Client: My target is an AsnC/Lrp ligand binding domain-containing transcription regulator from Roseobacteraceae, possibly just one domain: MSTCLFIQIRCRPGTTYLVAEEIALREIHSELYSTSGDFDLLMKLYIPKGEDVGVYINDHLLDIDGIERSLTTMTFKVF

My starting minibinder is: SLTELDVVIALINVAHELLPEISAEEKKEVRQQARGRVVEGWRERGIDEDEELRELARDVVREVVAERQ

A model of the two together, with the target as the first chain:
Amino acid sequence: MSTCLFIQIRCRPGTTYLVAEEIALREIHSELYSTSGDFDLLMKLYIPKGEDVGVYINDHLLDIDGIERSLTTMTFKVF
Amino acid sequence: SLTELDVVIALINVAHELLPEISAEEKKEVRQQARGRVVEGWRERGIDEDEELRELARDVVREVVAERQ
């Protein structure tokens, strides 16, 4: 069973659509949302069980040009 | 209020949902063909809810897929 994460992403001004398109090409996301406030995108994704969350995010997300900052929220249970 | 970024995101989500069997590159082609029609429909109908925009995006993606066959 996969681990469910939510990642808030802040993009350099003018790059948000490029970041969203790259996420789509890498097929990282389960769902993607535009957001207001300090972040521009919210992404829901599933990580294979047993994977190190920090390593997975670093390897699959953080090298996308345009990402300034990310904040990961791990989930434990669905009610 | 909805923006053109919201159209891009709706199409990303919809192509992921409806077309799991085709490549990411083919999904991108479908989204590119759909985008103008979704923007037009969004503006013509005055859509201001994300669920309505997503339904419009679904309808357009289905049309584009049918045209490509």

How does it sit?

Consultant: The structures, and every verdict on whether binding rises, falls or holds, are computed rather than measured. On binder helix 1, L5, I9 and I12 cover target residues including Y17, A20 and L32, while D6, N13 and H16 hydrogen-bond to target S34, L32 and H29, respectively. On helix 2, A24 and E25 touch target L25, and K27 and R31 form salt bridges with target E27 and E21.

Client: Do I9V, N13Q and R58E together improve recognition of the target?

Consultant: Yes, predicted recognition improves, making this the baseline. V9 keeps isoleucine's contacts with target L32, Y33 and S34. Q13 retains the hydrogen bond to L32's backbone and adds packing against target E31, though I12 and H16 lose some packing. Position 58, on helix 3, has no lasting target contact. No single mutation can be credited.

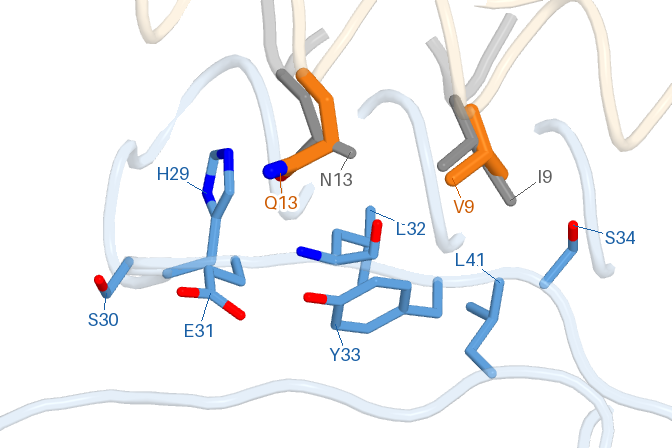
I9V and N13Q by target H29 to S34, with old side chains gray, new ones orange and target residues blue. Only one of the repeated predictions is pictured each time, with dashes for its possible hydrogen bonds; the description keeps to bonds found in a majority of the models.

Client: Does E4D strengthen binding?

Consultant: No, predicted binding stays about the same, so E4 remains. This helix 1 glutamate has no persistent contact, and aspartate only grazes target Y17.

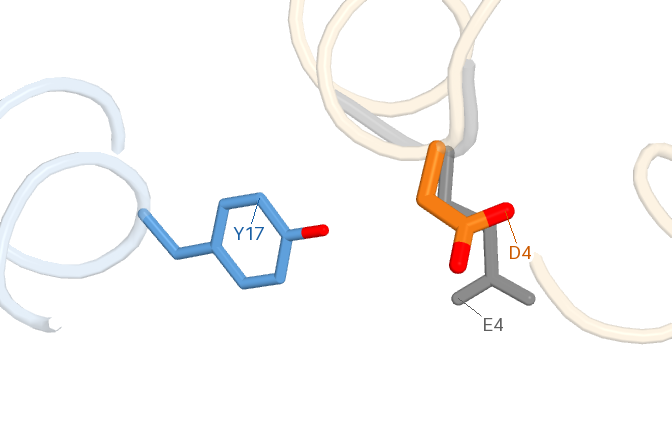
E4D beside target Y17.

Client: So if I introduce V9I, A24M and R35W, does binding go down?

Consultant: Yes, it is predicted to drop sharply, with no reliable pose. In the baseline, V9 meets the target's L32 strand, A24 its L25 and E27, and R35 its Y17. All the replacements are larger, so crowding is plausible, but the culprit is unclear.

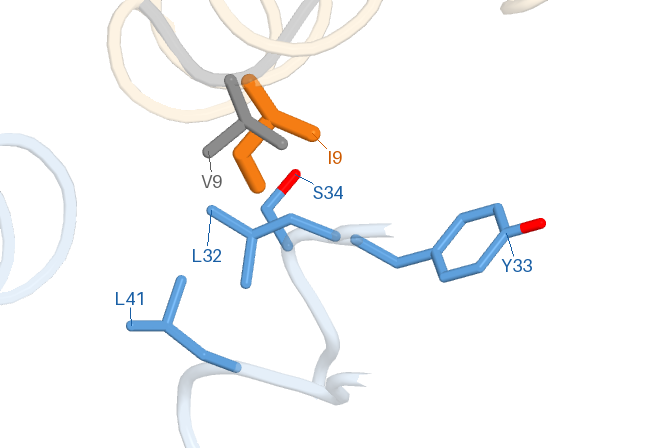
V9I, overlaid on the earlier pose, near target L32, Y33 and S34.

Client: Suppose R54K were present. Would this be a poorer binder?

Consultant: No, about as good in the model, and R54 stays. Both side chains are positive, and neither engages the target from helix 3.

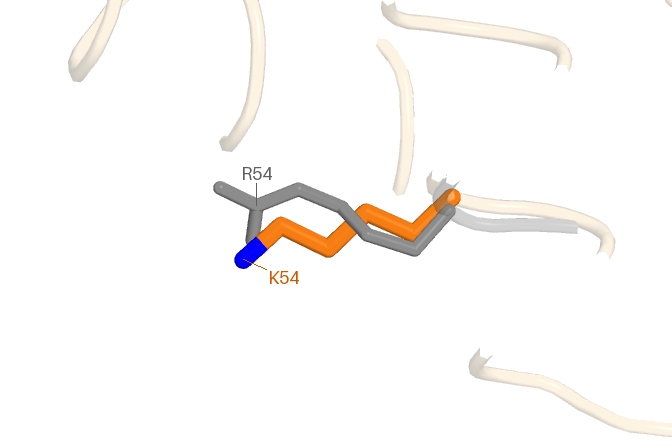
R54K, with no target residue close enough to draw.

Client: Does Q13R confer improved recognition?

Consultant: No, predicted recognition worsens. Arginine keeps the bond to target L32's backbone but packs against Y33 in place of E31, and binder H16 loses its hold on target H29. The longer side chain may unsettle this end of the helix.

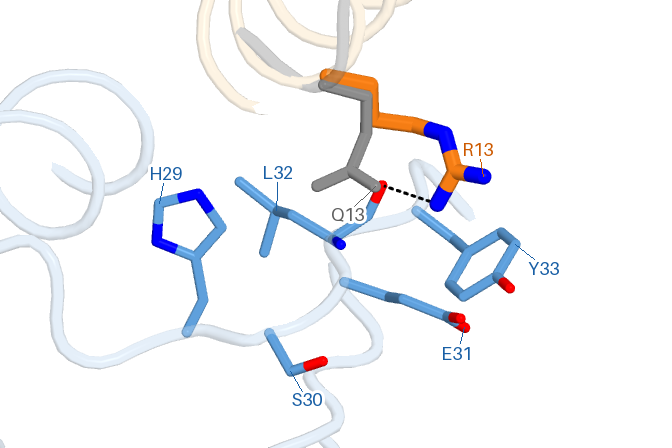
Q13R beside target H29 to Y33.

Client: Does D50P strengthen binding?

Consultant: Yes, it is predicted to, and it joins the baseline. Neither residue contacts the target steadily, so the interface doesn't explain it. Proline's rigidity might help organize helix 3.

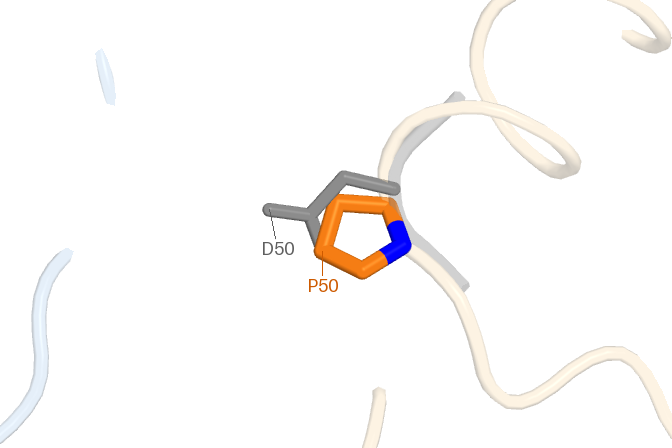
D50P, with no target residue near enough to show.

Client: If I introduce I12L, does binding go down?

Consultant: Yes, steeply in the prediction, and no dependable pose emerges. I12 nestles against target A20, A24 and L32. Leucine is just as hydrophobic but branches farther from the backbone, suggesting that shape matters here.

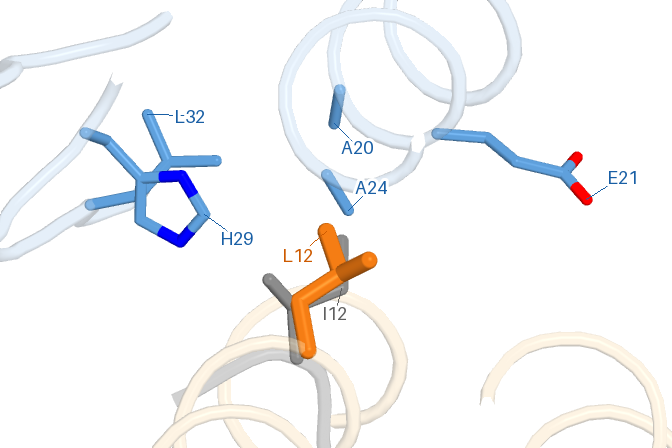
I12L among target A20, A24 and L32.

Client: Would R31Q make it a poorer binder?

Consultant: Yes, a much poorer one by prediction. The salt bridge to target E21 disappears, and the shorter, neutral glutamine finds no lasting partner. That charge pair appears important.

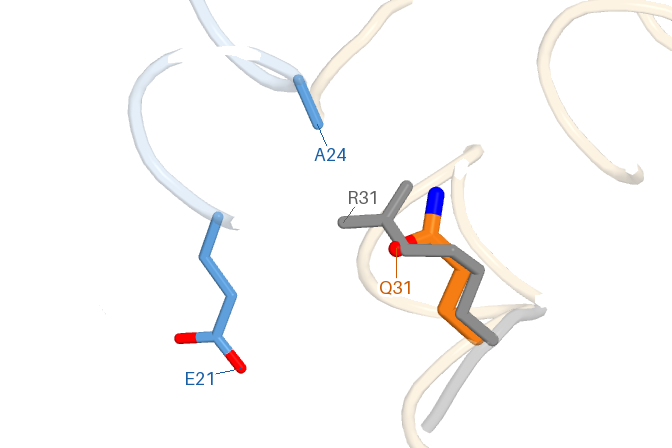
R31Q near target E21 and A24.

Client: Does V8F improve recognition?

Consultant: Yes, modelled recognition improves, and F8 enters the baseline. Valine only brushes target E21, whereas the ring reaches from helix 1 to Y17, A20 and E21, probably filling unused space. Binder Q13 also gains a hydrogen bond to target S30's backbone, and K28 now rests against E21.

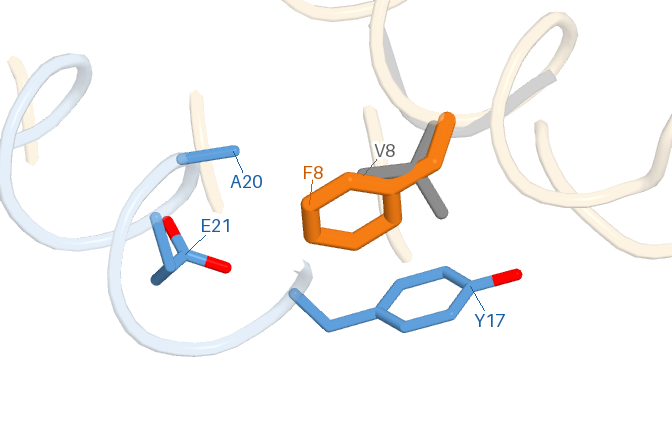
V8F against target Y17, A20 and E21.

Client: Does F8M strengthen binding?

Consultant: No, computed binding gets weaker. Methionine touches the same target residues, so contacts alone don't explain the loss. A flat, rigid ring may cover them better than a flexible chain.

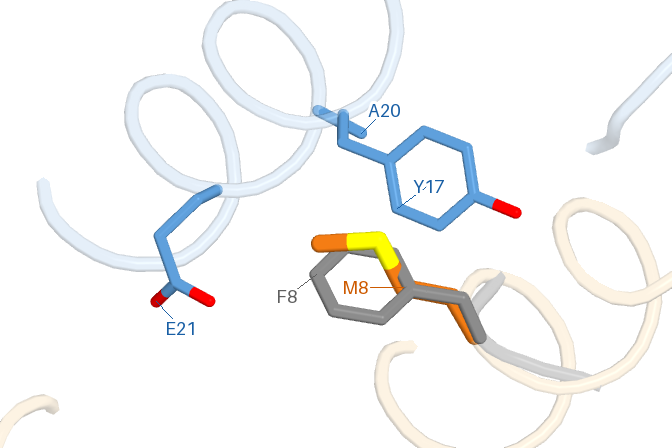
F8M beside target Y17, A20 and E21.

Client: With L5V, V9F and K27A, does binding go down?

Consultant: Yes, predicted binding falls heavily, leaving no trustworthy pose. Valine shortens the side chain facing target T16, Y17 and S34, phenylalanine may crowd the L32 strand, and alanine cannot pair with target E27. Any of these could contribute.

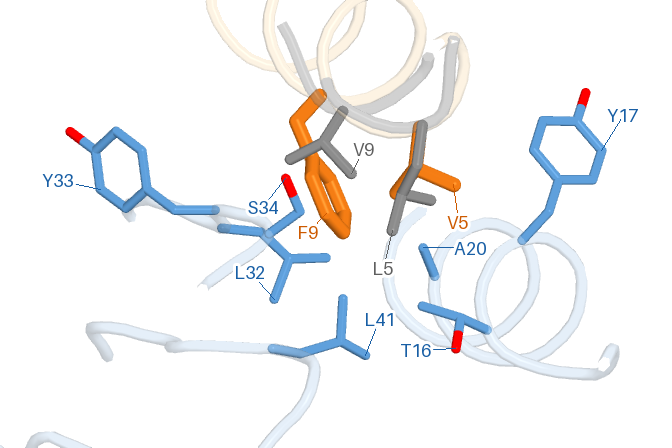
V9F and L5V near target T16, Y17 and L32 to S34.

Client: Suppose L5G were present. Would it bind more poorly?

Consultant: Yes, far more poorly in the model, with no convincing pose. L5 lies against target T16, Y17 and S34, and makes a backbone hydrogen bond with Y17. Glycine removes the packing side chain and may loosen helix 1.

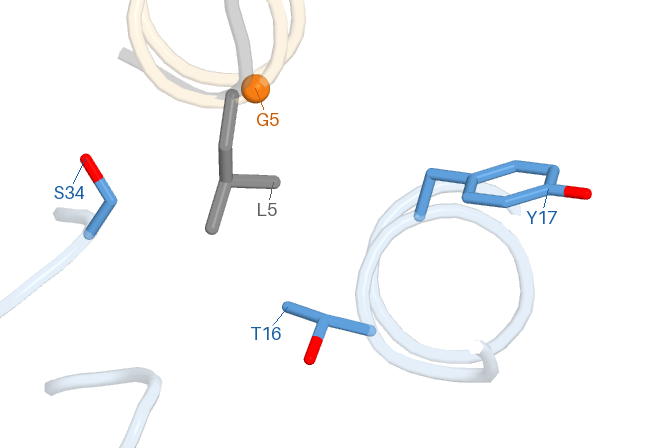
L5G near target T16, Y17 and S34.

Client: Do I12T, A24Y and K27H confer improved recognition?

Consultant: No, predicted recognition worsens greatly, and the pose is uncertain. Threonine brings polarity to the hydrophobic patch around target A20 and L32, tyrosine adds bulk by L25, and mostly neutral histidine is an unlikely salt-bridge partner for E27. Their effects can't be separated.

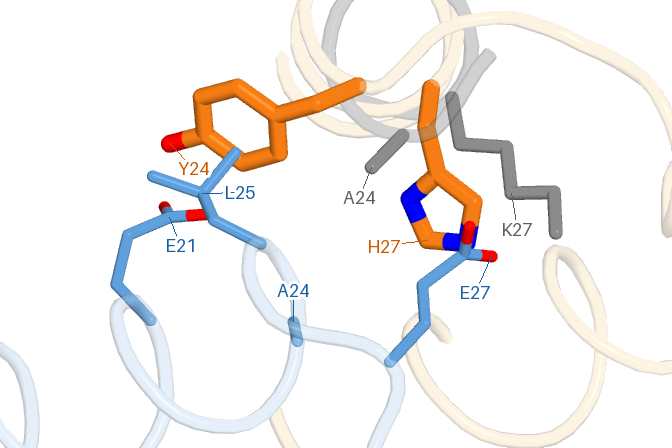
A24Y and K27H, overlaid on the earlier pose, near target E21, A24, L25 and E27.

Client: Do F8V, Q13N and P50E strengthen binding?

Consultant: No, predicted binding gets much weaker. V8 keeps target Y17 but loses A20 and E21. N13 still bonds to target L32 but gives up S30 and E31, while position 50 stays out of contact. Binder V9 and K28 also shed packing, though I12 gains target H29. The loss fits the earlier benefit of F8 and P50, without isolating a cause.

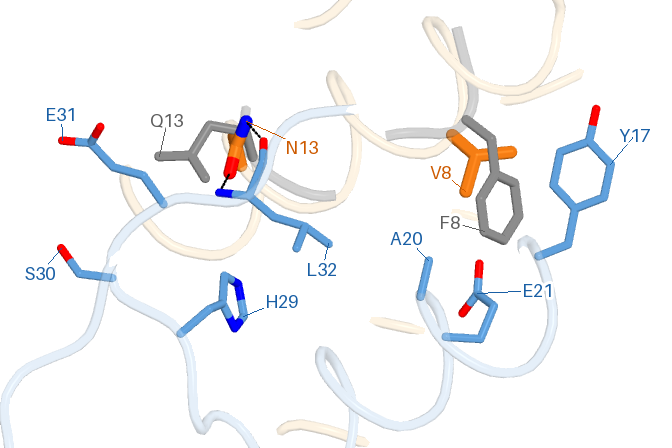
Q13N and F8V near target Y17, A20, E21 and H29 to L32.

Client: If I introduce E4S, does binding go down?

Consultant: No, it is expected to hold steady, and E4 stays. Both residues merely skim target Y17, so the charge seems dispensable.

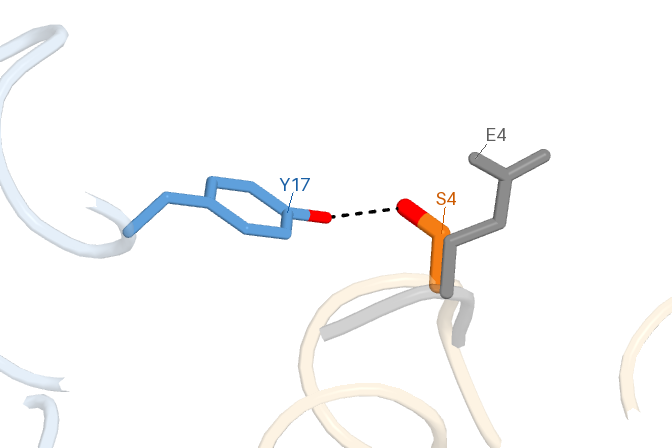
E4S beside target Y17.

Client: Would K28Q make it a poorer binder?

Consultant: No, it is predicted to be about as good, so K28 remains. Glutamine preserves helix 2's packing against target E21 and L25 and adds a hydrogen bond to E21, perhaps offsetting the lost charge.

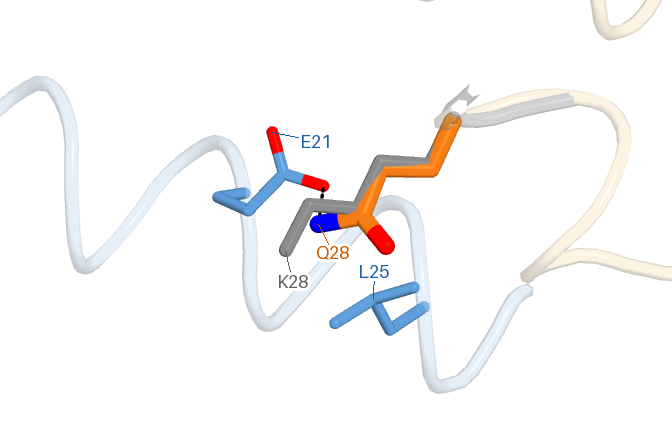
K28Q beside target E21 and L25.

Client: Does K27F improve recognition?

Consultant: No, predicted recognition is far worse, with no credible pose. A hydrophobic ring cannot replace lysine's salt bridge to target E27. Every variant lacking K27 fares badly, though only this one isolates the position.

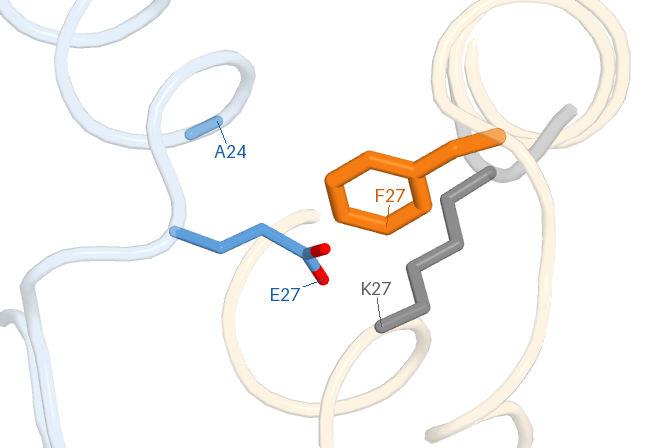
K27F, overlaid on the earlier pose, near target A24 and E27.

Client: Which design comes out best?

Consultant: The one carrying V8F, I9V, N13Q, D50P and R58E, predicted to bind far better than the start, with a confidently modelled interface: SLTELDVFVALIQVAHELLPEISAEEKKEVRQQARGRVVEGWRERGIDEPEELRELAEDVVREVVAERQ

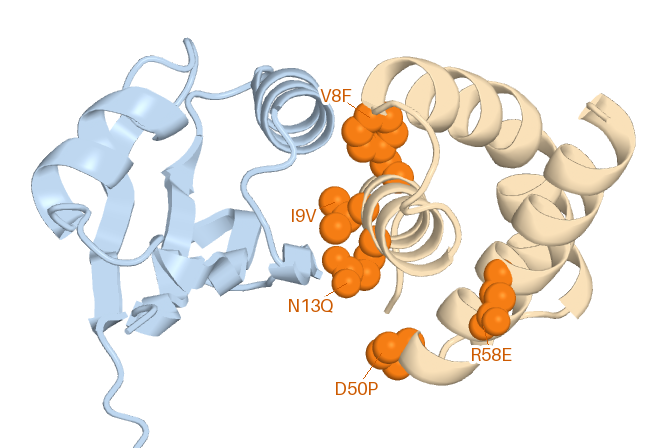
The final complex, target pale blue and binder pale orange, with side chains that differ from the start as orange spheres.

Client: So what does this target want from a binder?

Consultant: The predictions favor a closely fitted hydrophobic face on helix 1: leucine at 5 by target T16 and Y17, an aromatic ring at 8 over Y17 and A20, and isoleucine at 12 against A20, A24 and L32. Valine at 9 and glutamine at 13 suit the target's S30 to S34 strand, though their benefit appears only in combination. Binder D6 and H16 supply flanking hydrogen bonds but are never varied.

On helix 2, they favor positive K27 and R31 opposite target E27 and E21. Away from the interface, proline helps at 50, while 4, 28 and 54 tolerate the substitutions tried. They argue against glycine at 5, methionine at 8, leucine at 12, arginine at 13 and losing either salt bridge, and more tentatively against extra bulk at 9 or 24.